User: This site poses a mixed chemical problem. The target is an HTH hxlR-type domain-containing protein from Lactobacillaceae, and the surface in question sets small greasy patches right beside charged and polar groups. A binder has to bury nonpolar side chains there without leaving the polar groups unsatisfied. The binder is a nanobody, and these are the starting sequences.

Target: MKKKRKGGTTMAFEPVDCWIDAGLDSLLGKWKIPVLIQLRATPVLRFSDLQRALPDVTKKMLTQTLRELAADDLVQRTVYPTVPPKVEYRLTAHGQELIPTLDALHAWGIQHRAHLQASGQRGAGAE
Starting nanobody: EVQLVESGGGLVQAGGSLRLSCVASGITVSNRLMAWYRQPPGNERDWVATITSDLTFYADSVKGRFTVSRDNAKNTLYLQMNSLEPEDTATYYCWDYTLNIWGQGTLVTVSS

Modelled complex:
């Protein structure tokens, strides 16, 4: 957001240049990270495999999640010309580059949860 | 300390069978997302099979021949390998997703 007036020494506000926000935009959503984790653990999955691996996801939510991940070039949908058509999902090359970041966050999350348990702070399994 | 220790590898004739074991310590294997990978000589590590709490998934190259399972009482993950082929020759690794840890590997050599 840019402040258009300069009153004496007031300067225009610049957006904070935050690369973390750009990365998070592609990961926001209840099911995006869970889907990426499933494809990290099993390189090729069909839609029904993802439903079974994520039993609380609805078909509508999974369809939307996969479409958004594909739009961000993190997941690839491949249709094979069989009868009936075979549809598979994979991480793209770009999605593969995200995996070390997710692994690092996962590792930190484990340590963080253990820390909160040991200190008596809220966090592990709360709510 | 958490460790995964693979065993059961060895030399086997084509068409034969082997069962690999991955014994865990420091964690329980029940309901964990775990996998088997293999590294053929001079090549990258390839995914073989994944087990979740109640689902299993297999690479196309091993489907119908390999079965992943776990025995919670023995805290052990297994890979049953049947109808082995020379291209199955590799070091086989057990992997735990949650901690991102690997075992030391166990060598399987399939001779023609």
């Amino acid at each position: 957001m840019k402040k258009k007036r300069k009153g004496g020494t007031t300067m225009a506000f610049e957006p904070v240049d935050c690369w973390i926000d750009a990365g998070l935009d592609s990961l926001l959503g209840k099911w995006k990270i869970p889907v990426l984790i499933q494809l990290r653990a099993t390189p090729v999955l069909r839609f029904s495999d993802l439903q079974r691996a994520l039993p609380d996801v609805t078909k509508k939510m999974l369809t939307q999640t996969l479409r958004e991940l594909a739009a961000d070039d993190l997941v690839q949908r491949t249709v094979y010309p069989t009868v009936p058509p075979k549809v598979e999902y994979r991480l793209t090359a770009h999605g593969q580059e995200l995996i070390p970041t997710l692994d690092a966050l996962h590792a930190w999350g484990i340590q963080h949860r253990a820390h909160l348990q040991a200190s008596g702070q809220r966090g592990a399994g709360a709510e | 300390e958490v460790q995964l220790v693979e065993s059961g590898g060895g030399l086997v004739q084509a068409g034969g069978s082997l069962r690999l074991s991955c014994v865990a310590s420091g964690i329980t294997v029940s309901n964990r997302l775990m996998a088997w990978y293999r590294q053929p000589p001079g090549n990258e590590r390839d995914w073989v099979a994944t087990i979740t709490s109640d689902l299993t998934f297999y690479a196309d190259s091993v489907k119908g021949r390999f079965t992943v399972s776990r025995d919670n009482a023995k805290n052990t993950l297994y890979l049953q390998m049947n109808s082995l082929e020379p291209e199955d020759t590799a070091t086989y690794y057990c992997w735990d997703y949650t901690l991102n840890i690997w075992g030391q590997g166990t060598l399987v050599t399939v001779s023609s």

Which residues matter, and how far can the answers be trusted?

Advisor: On the target, helices supply Ile37, Gln38, Arg40, Ala41, Asp49, Arg52, Ala53, Asp103 and His106. A loop adds Thr42, Pro43, Val44 and Leu45, and strands add Lys86 and Glu88. Nanobody residues are counted straight along the chain, not by an antibody scheme. Everything here, structures and outcomes alike, is computed by a structural model: plausible, but not verified by measurement. For the starting nanobody, the model gives no placement reliable enough to read contacts from.

User: The first trial is in CDR3, the third binding loop of the nanobody: Tyr97Gln. What does it do?

Advisor: Tyr97 has no readable contacts, because the starting placement is uncertain. With Gln97, the nanobody is predicted to bind worse, so the start remains the current lead. The new placement is just as unclear. The mutation trades a large aromatic ring for a smaller polar chain, and losing nonpolar surface may be the cost.

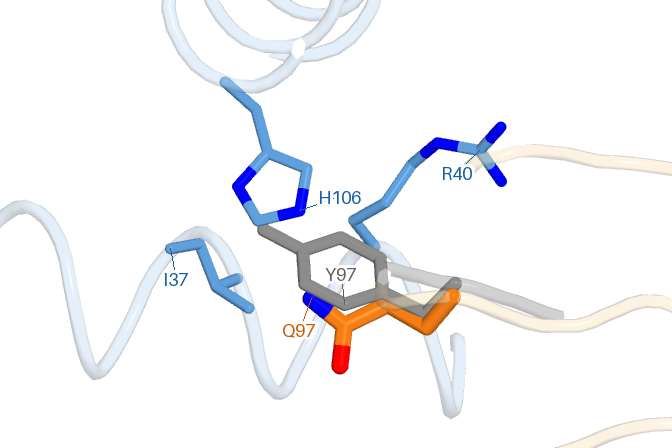
Tyr97Gln in close-up, with the old side chain gray, the new one orange, and target residues Ile37, Arg40 and His106 blue. Each close-up shows one of several predicted models, with close polar atoms joined by dashes; the text counts only contacts that most of the models share.

User: The next trial moves to CDR2, the second loop: Phe57Tyr. Does one added hydroxyl matter?

Advisor: What Phe57 touches can't be read yet either. The Tyr57 version is predicted to bind worse than the current lead, and Phe57 stays. No dependable contacts emerge, but the two side chains differ only by that hydroxyl, so the added polarity is the likely suspect.

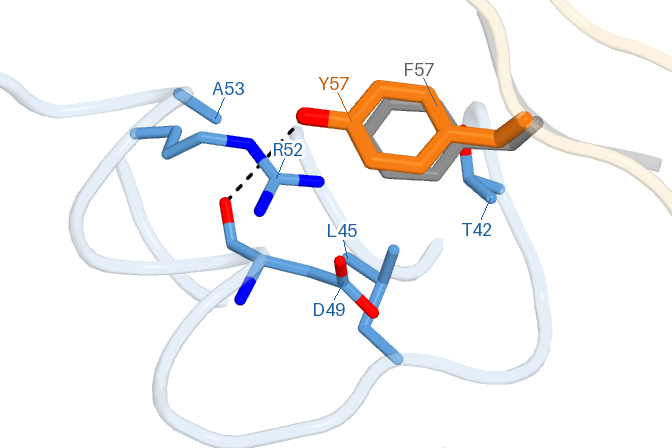
Phe57Tyr in close-up, beside target residues Thr42, Leu45, Asp49, Arg52 and Ala53.

User: What about Thr50Phe, also in CDR2?

Advisor: Thr50 is a small residue with a hydroxyl, and its partners are still unresolved. Replacing it gives a nanobody that is predicted to bind worse, so the mutation is dropped. Phe50 has no trustworthy contacts to inspect. It is much bulkier and has no hydroxyl, and either change could plausibly hurt.

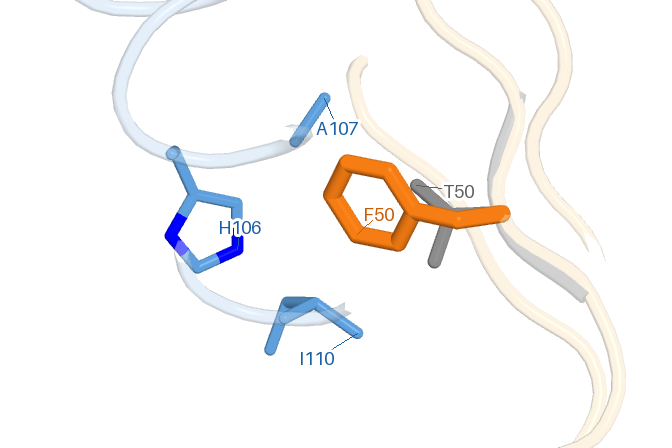
Thr50Phe in close-up, with the old binder laid onto the new pose and target residues His106, Ala107 and Ile110 drawn.

User: Now two mutations together: Leu33Phe in CDR1, the first loop, and Phe57Arg in CDR2.

Advisor: Neither Leu33 nor Phe57 has contacts that can be relied on at this stage. The pair is predicted to bind worse than the current lead, and both original residues are kept. The placement stays unresolved, and the two effects can't be separated. Swapping a nonpolar ring for a positive charge at 57 is a large chemical change, but the trial doesn't prove it responsible.

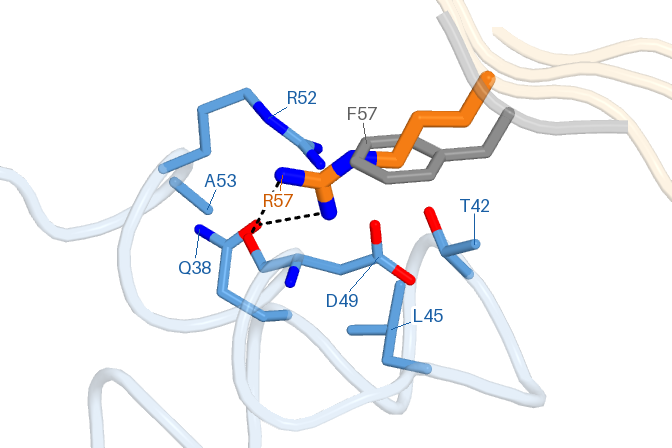
Phe57Arg in close-up, with target residues Gln38, Thr42, Leu45, Asp49, Arg52 and Ala53.

User: Back to position 97, this time with Tyr97Met.

Advisor: Tyr97 still offers no readable contacts in the lead. This trial's nanobody is predicted to bind better, and Met97 is carried forward. The model now settles on a credible placement, in which Met97 lies against the target's Ile37, Arg40 and Ala41. A nonpolar, unbranched side chain probably suits that surface, since Ile37 and Ala41 are nonpolar themselves.

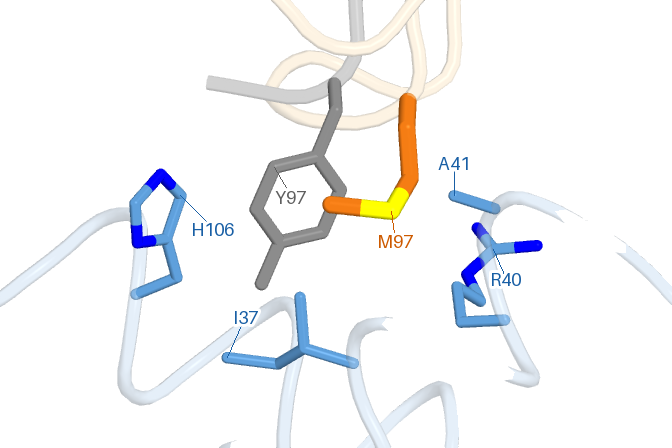
Tyr97Met in close-up, with target residues Ile37, Arg40, Ala41 and His106.

User: With Met97 in place, what does Phe57His do?

Advisor: The contacts of Phe57 are now visible: it nestles against the target's Thr42, Leu45 and Asp49. Putting histidine there is predicted to make binding far worse, so Phe57 stays. The model also loses its clear placement, leaving no contacts to assign to His57. Histidine is aromatic too, but more polar, which probably fits poorly next to Leu45.

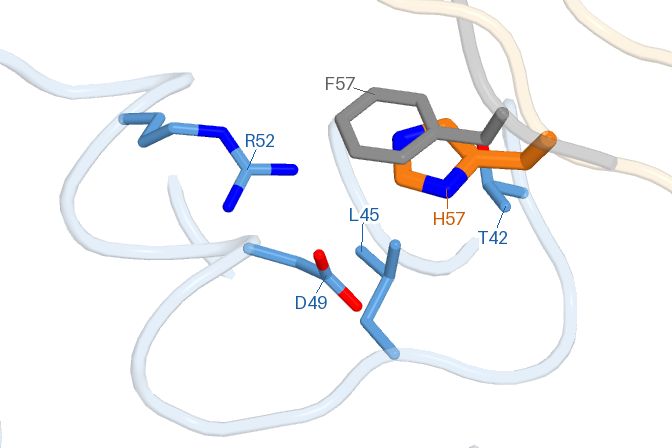
Phe57His in close-up, with target residues Thr42, Leu45, Asp49 and Arg52.

User: Next is a subtle one, Thr50Ser.

Advisor: In the current lead, the Thr50 side chain hydrogen-bonds to the backbone of the target's Ala41 and to Thr42, and it also rests against Ala41. The serine version is predicted to bind better and becomes the current lead. Ser50 keeps both hydrogen bonds and now sits against Thr42. The mutation removes only a methyl group, and contacts this similar don't really explain the gain.

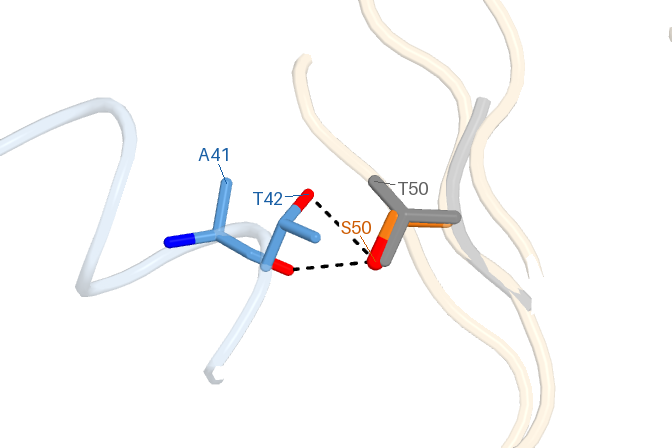
Thr50Ser in close-up, with target residues Ala41 and Thr42.

User: In CDR1, how does Leu33Tyr fare?

Advisor: Leu33 makes one nonpolar contact, with the target's Ala41. Tyr33 is predicted to bind better, and it joins Met97 and Ser50 in the current lead. It covers both Ile37 and Ala41 and adds a hydrogen bond to Gln38. A likely reason is that tyrosine offers nonpolar ring surface and a polar group at once, matching a mixed patch.

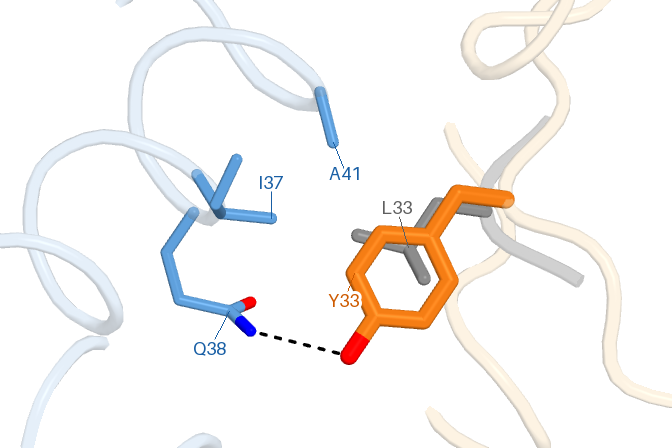
Leu33Tyr in close-up, with target residues Ile37, Gln38 and Ala41.

User: Then Asn100Trp, in CDR3?

Advisor: Asn100 hydrogen-bonds to the target's Arg40. Tryptophan in its place is predicted to bind far worse, and Asn100 is retained. No reliable placement survives, so Trp100 has no contacts to describe. The swap replaces a compact polar side chain with a very large, mostly nonpolar one, and that mismatch beside Arg40 may be the problem.

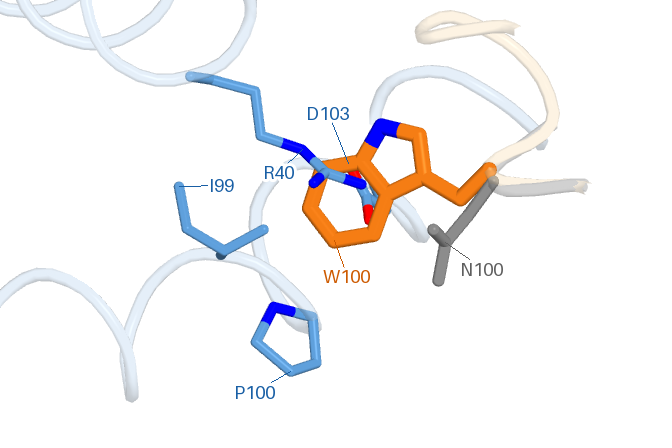
Asn100Trp in close-up, with the variant laid onto the earlier design's pose and target residues Arg40, Ile99, Pro100 and Asp103 drawn.

User: Phe57Tyr comes up again, now on the improved lead. Is the answer different?

Advisor: Phe57 still packs into the area formed by the target's Thr42, Leu45 and Asp49. Against this lead, Tyr57 is predicted to bind far worse, and the phenylalanine stays. The confident placement disappears as well. Since the ring itself is kept, the extra hydroxyl again looks like the likeliest fault.

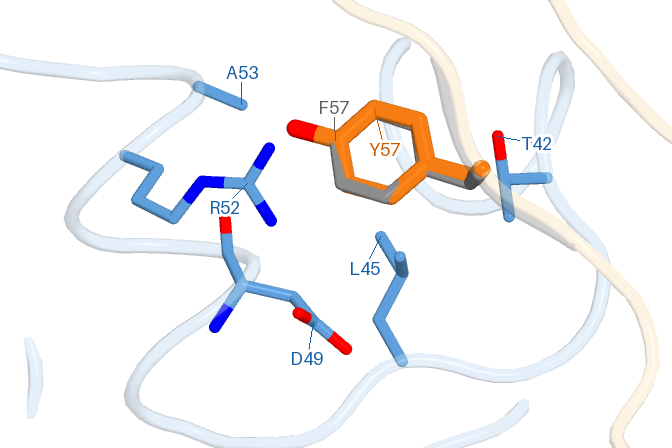
Phe57Tyr in close-up, with the variant laid onto the earlier design's pose and target residues Thr42, Leu45, Asp49, Arg52 and Ala53 drawn.

User: Does Thr52Arg in CDR2 change anything?

Advisor: Thr52 has only light contact with the target's Gln38, Ala41 and Thr42. With Arg52, the nanobody is predicted to bind about as well as before, so the current lead is unchanged and keeps Thr52. The arginine forms a hydrogen bond to Gln38, and the backbone of the nanobody's Thr56 gains one to the target's Arg52. These extra polar contacts apparently bring no net benefit; the reason isn't visible.

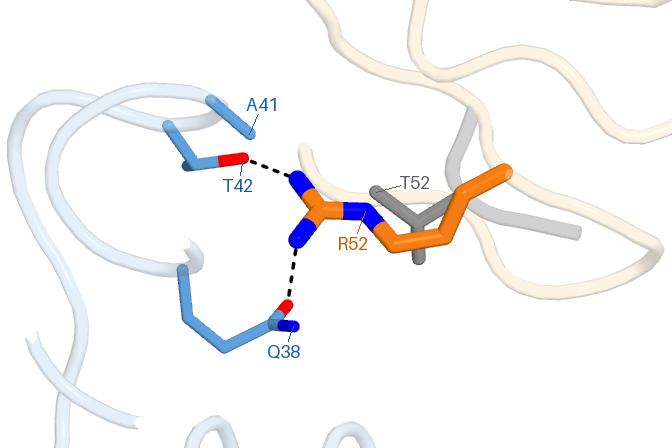
Thr52Arg in close-up, with target residues Gln38, Ala41 and Thr42.

User: And Ser50Leu?

Advisor: Ser50 is the residue whose side chain hydrogen-bonds to the Ala41 backbone and to Thr42 on the target. Leucine there is predicted to bind far worse, and Ser50 is kept. The model no longer finds a dependable placement. Leucine is larger and can't form either hydrogen bond with its side chain, which probably accounts for much of the loss.

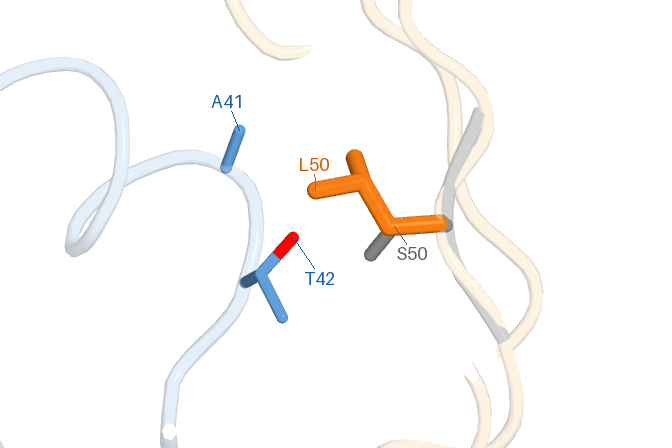
Ser50Leu in close-up, with the variant laid onto the earlier design's pose and target residues Ala41 and Thr42 drawn.

User: Phe57Ile keeps position 57 nonpolar but removes the ring. Is that enough?

Advisor: Phe57 is in contact with the target's Thr42, Leu45 and Asp49. The isoleucine version is predicted to bind worse, though not as drastically as the histidine or the second tyrosine trial, and Phe57 remains. Ile57 reaches the same three residues. Nonpolar character alone therefore seems insufficient, and the flat aromatic ring probably contributes something isoleucine can't.

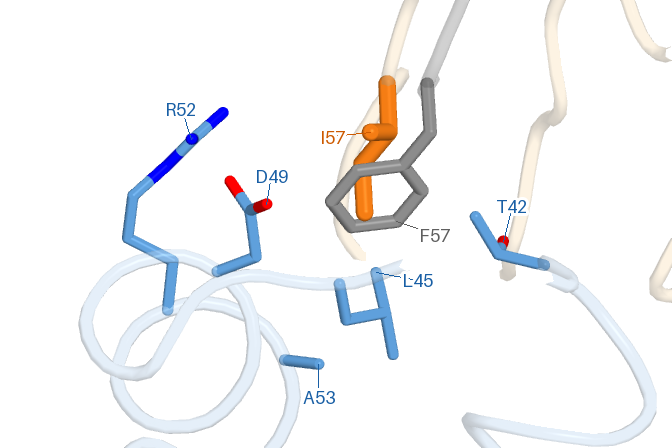
Phe57Ile in close-up, with target residues Thr42, Leu45, Asp49, Arg52 and Ala53.

User: Position 52 again, with Thr52Tyr.

Advisor: Thr52 makes only glancing contact with the target's Gln38, Ala41 and Thr42. The tyrosine mutation is predicted to bind far worse and is not carried forward. It leaves no clear placement, so nothing shows where the ring would go. Size alone is a poor explanation, because the long arginine is tolerated here.

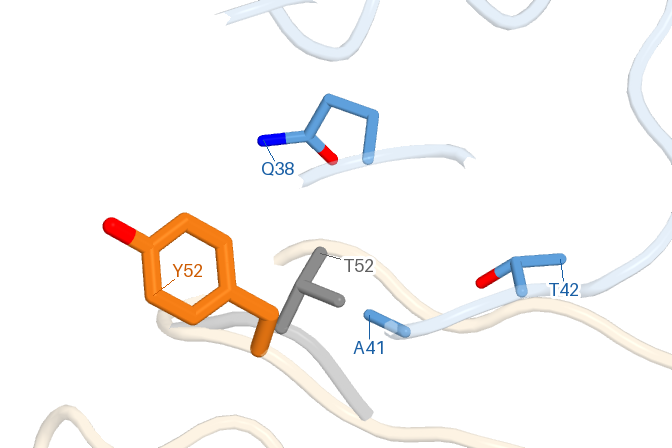
Thr52Tyr in close-up, with the variant laid onto the earlier design's pose and target residues Gln38, Ala41 and Thr42 drawn.

User: Next, a pair: Thr52Leu with Met97Gln.

Advisor: Thr52 has its slight contacts with Gln38, Ala41 and Thr42, while Met97 lies against Ile37, Arg40 and Ala41, all on the target. Together, the two mutations are predicted to bind far worse, and both are rejected. Neither new residue has a trustworthy position. Losing methionine's nonpolar contact is a plausible contributor, given that glutamine is also unfavorable in the first trial, but the share due to Leu52 is unknown.

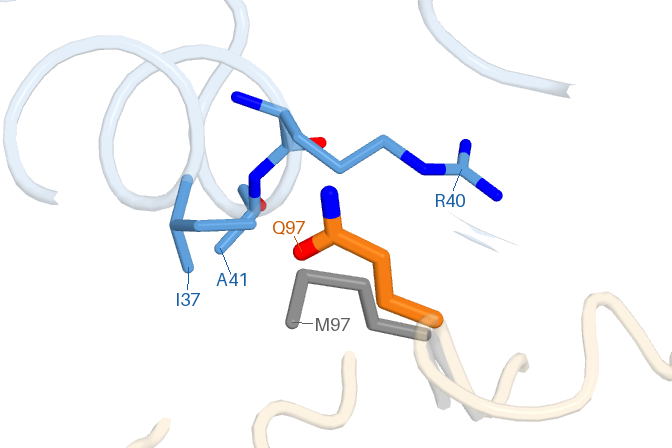
Met97Gln in close-up, with the variant laid onto the earlier design's pose and target residues Ile37, Arg40 and Ala41 drawn.

User: What if positions 33 and 97 both return to their starting residues, Tyr33Leu and Met97Tyr?

Advisor: Tyr33 covers the target's Ile37 and Ala41 and hydrogen-bonds to Gln38; Met97 contacts Ile37, Arg40 and Ala41. Reverting both is predicted to bind far worse, so Tyr33 and Met97 stay. Leu33 touches only Ala41, while Tyr97 sits against Ile37, Arg40 and His106. The nanobody's Trp47 also loses its contact with the target's Val44. The lost hydrogen bond to Gln38 may matter, but the trial can't divide the blame.

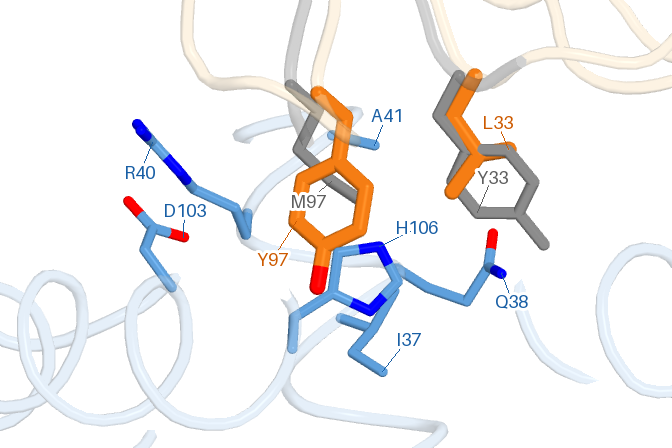
Met97Tyr and Tyr33Leu in close-up, with target residues Ile37, Gln38, Arg40, Ala41, Asp103 and His106.

User: Another pair: Ser50Thr in CDR2 and Thr98Asp in CDR3.

Advisor: Ser50 hydrogen-bonds to the Ala41 backbone and to Thr42, and Thr98 only grazes His106 and Ile110 on the target. The combination is predicted to bind better, and both mutations enter the current lead. Thr50 keeps the bond to the Ala41 backbone and rests against Ala41, but its bond to Thr42 is gone. Asp98 now packs against His106. A negative charge near a histidine may be favorable, though the gain can't be credited to either mutation alone.

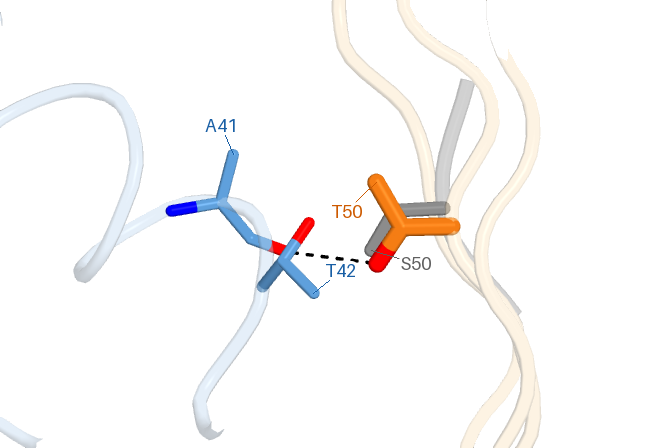
Ser50Thr in close-up, with target residues Ala41 and Thr42.

User: And Leu55Asn, in CDR2?

Advisor: Leu55 lies against the target's Arg52 and Ala53. Asn55 is predicted to bind about equally well, so the current lead keeps Leu55. The asparagine side chain hydrogen-bonds to Arg52 and its backbone and stays in contact with that residue. Elsewhere, the nanobody's Thr56 backbone bonds to Arg52, Phe57 touches Arg52, and Asp60 forms a salt bridge with Arg46. Polar gains probably offset the lost nonpolar contact with Ala53.

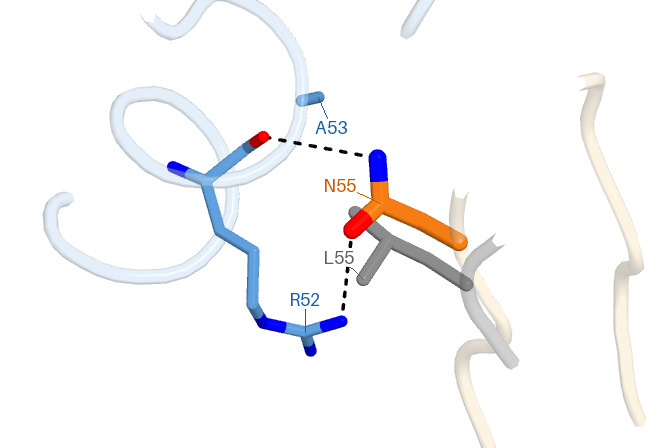
Leu55Asn in close-up, with target residues Arg52 and Ala53.

User: Which design comes out best overall, and what holds it in place?

Advisor: It is the lead from the Ser50Thr and Thr98Asp trial. Compared with the start, it carries Tyr33, Met97 and Asp98, with Thr50 back to its original identity. It is predicted to bind far better than the start, with a confident modelled interface.

Best nanobody: EVQLVESGGGLVQAGGSLRLSCVASGITVSNRYMAWYRQPPGNERDWVATITSDLTFYADSVKGRFTVSRDNAKNTLYLQMNSLEPEDTATYYCWDMDLNIWGQGTLVTVSS

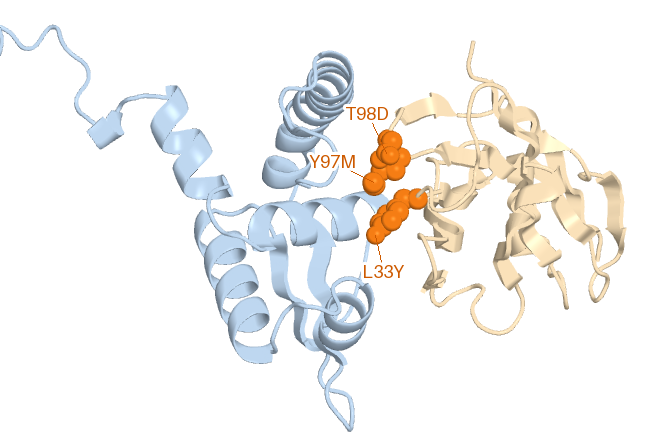
The whole final complex, with the target pale blue, the nanobody pale orange, and side chains that differ from the start shown as orange spheres.

User: So what does this target want from a binder?

Advisor: The predictions favor a nonpolar core with a few well-placed polar contacts. At 97, methionine suits Ile37, Arg40 and Ala41 on the target; glutamine is unfavorable alone and in a pair. Nearby, Trp95 covers Arg40 and Ala41. At 33, tyrosine combines ring contact with a hydrogen bond to Gln38, and it outperforms leucine.

Position 57 calls for phenylalanine beside Thr42, Leu45 and Asp49. Tyrosine and histidine add polarity and fare worse, and isoleucine loses the ring and also falls short. Arginine was tried only alongside another mutation.

Position 50 needs a small side chain with a hydroxyl to reach the Ala41 backbone. Avoid phenylalanine and leucine; the choice between serine and threonine stays open, because threonine's return came together with Asp98. That aspartate beside His106 is promising, but unproven by itself.

At the edges, position 55 accepts leucine or asparagine near Arg52. Position 52 tolerates threonine or arginine but not tyrosine. Asn100 is best kept rather than replaced by tryptophan. In the framework, Trp47 covers Thr42, Pro43 and Val44, and Asp60 pairs with Lys86 despite the like charge of Glu88 nearby; neither was varied, so their importance is inferred from contacts alone.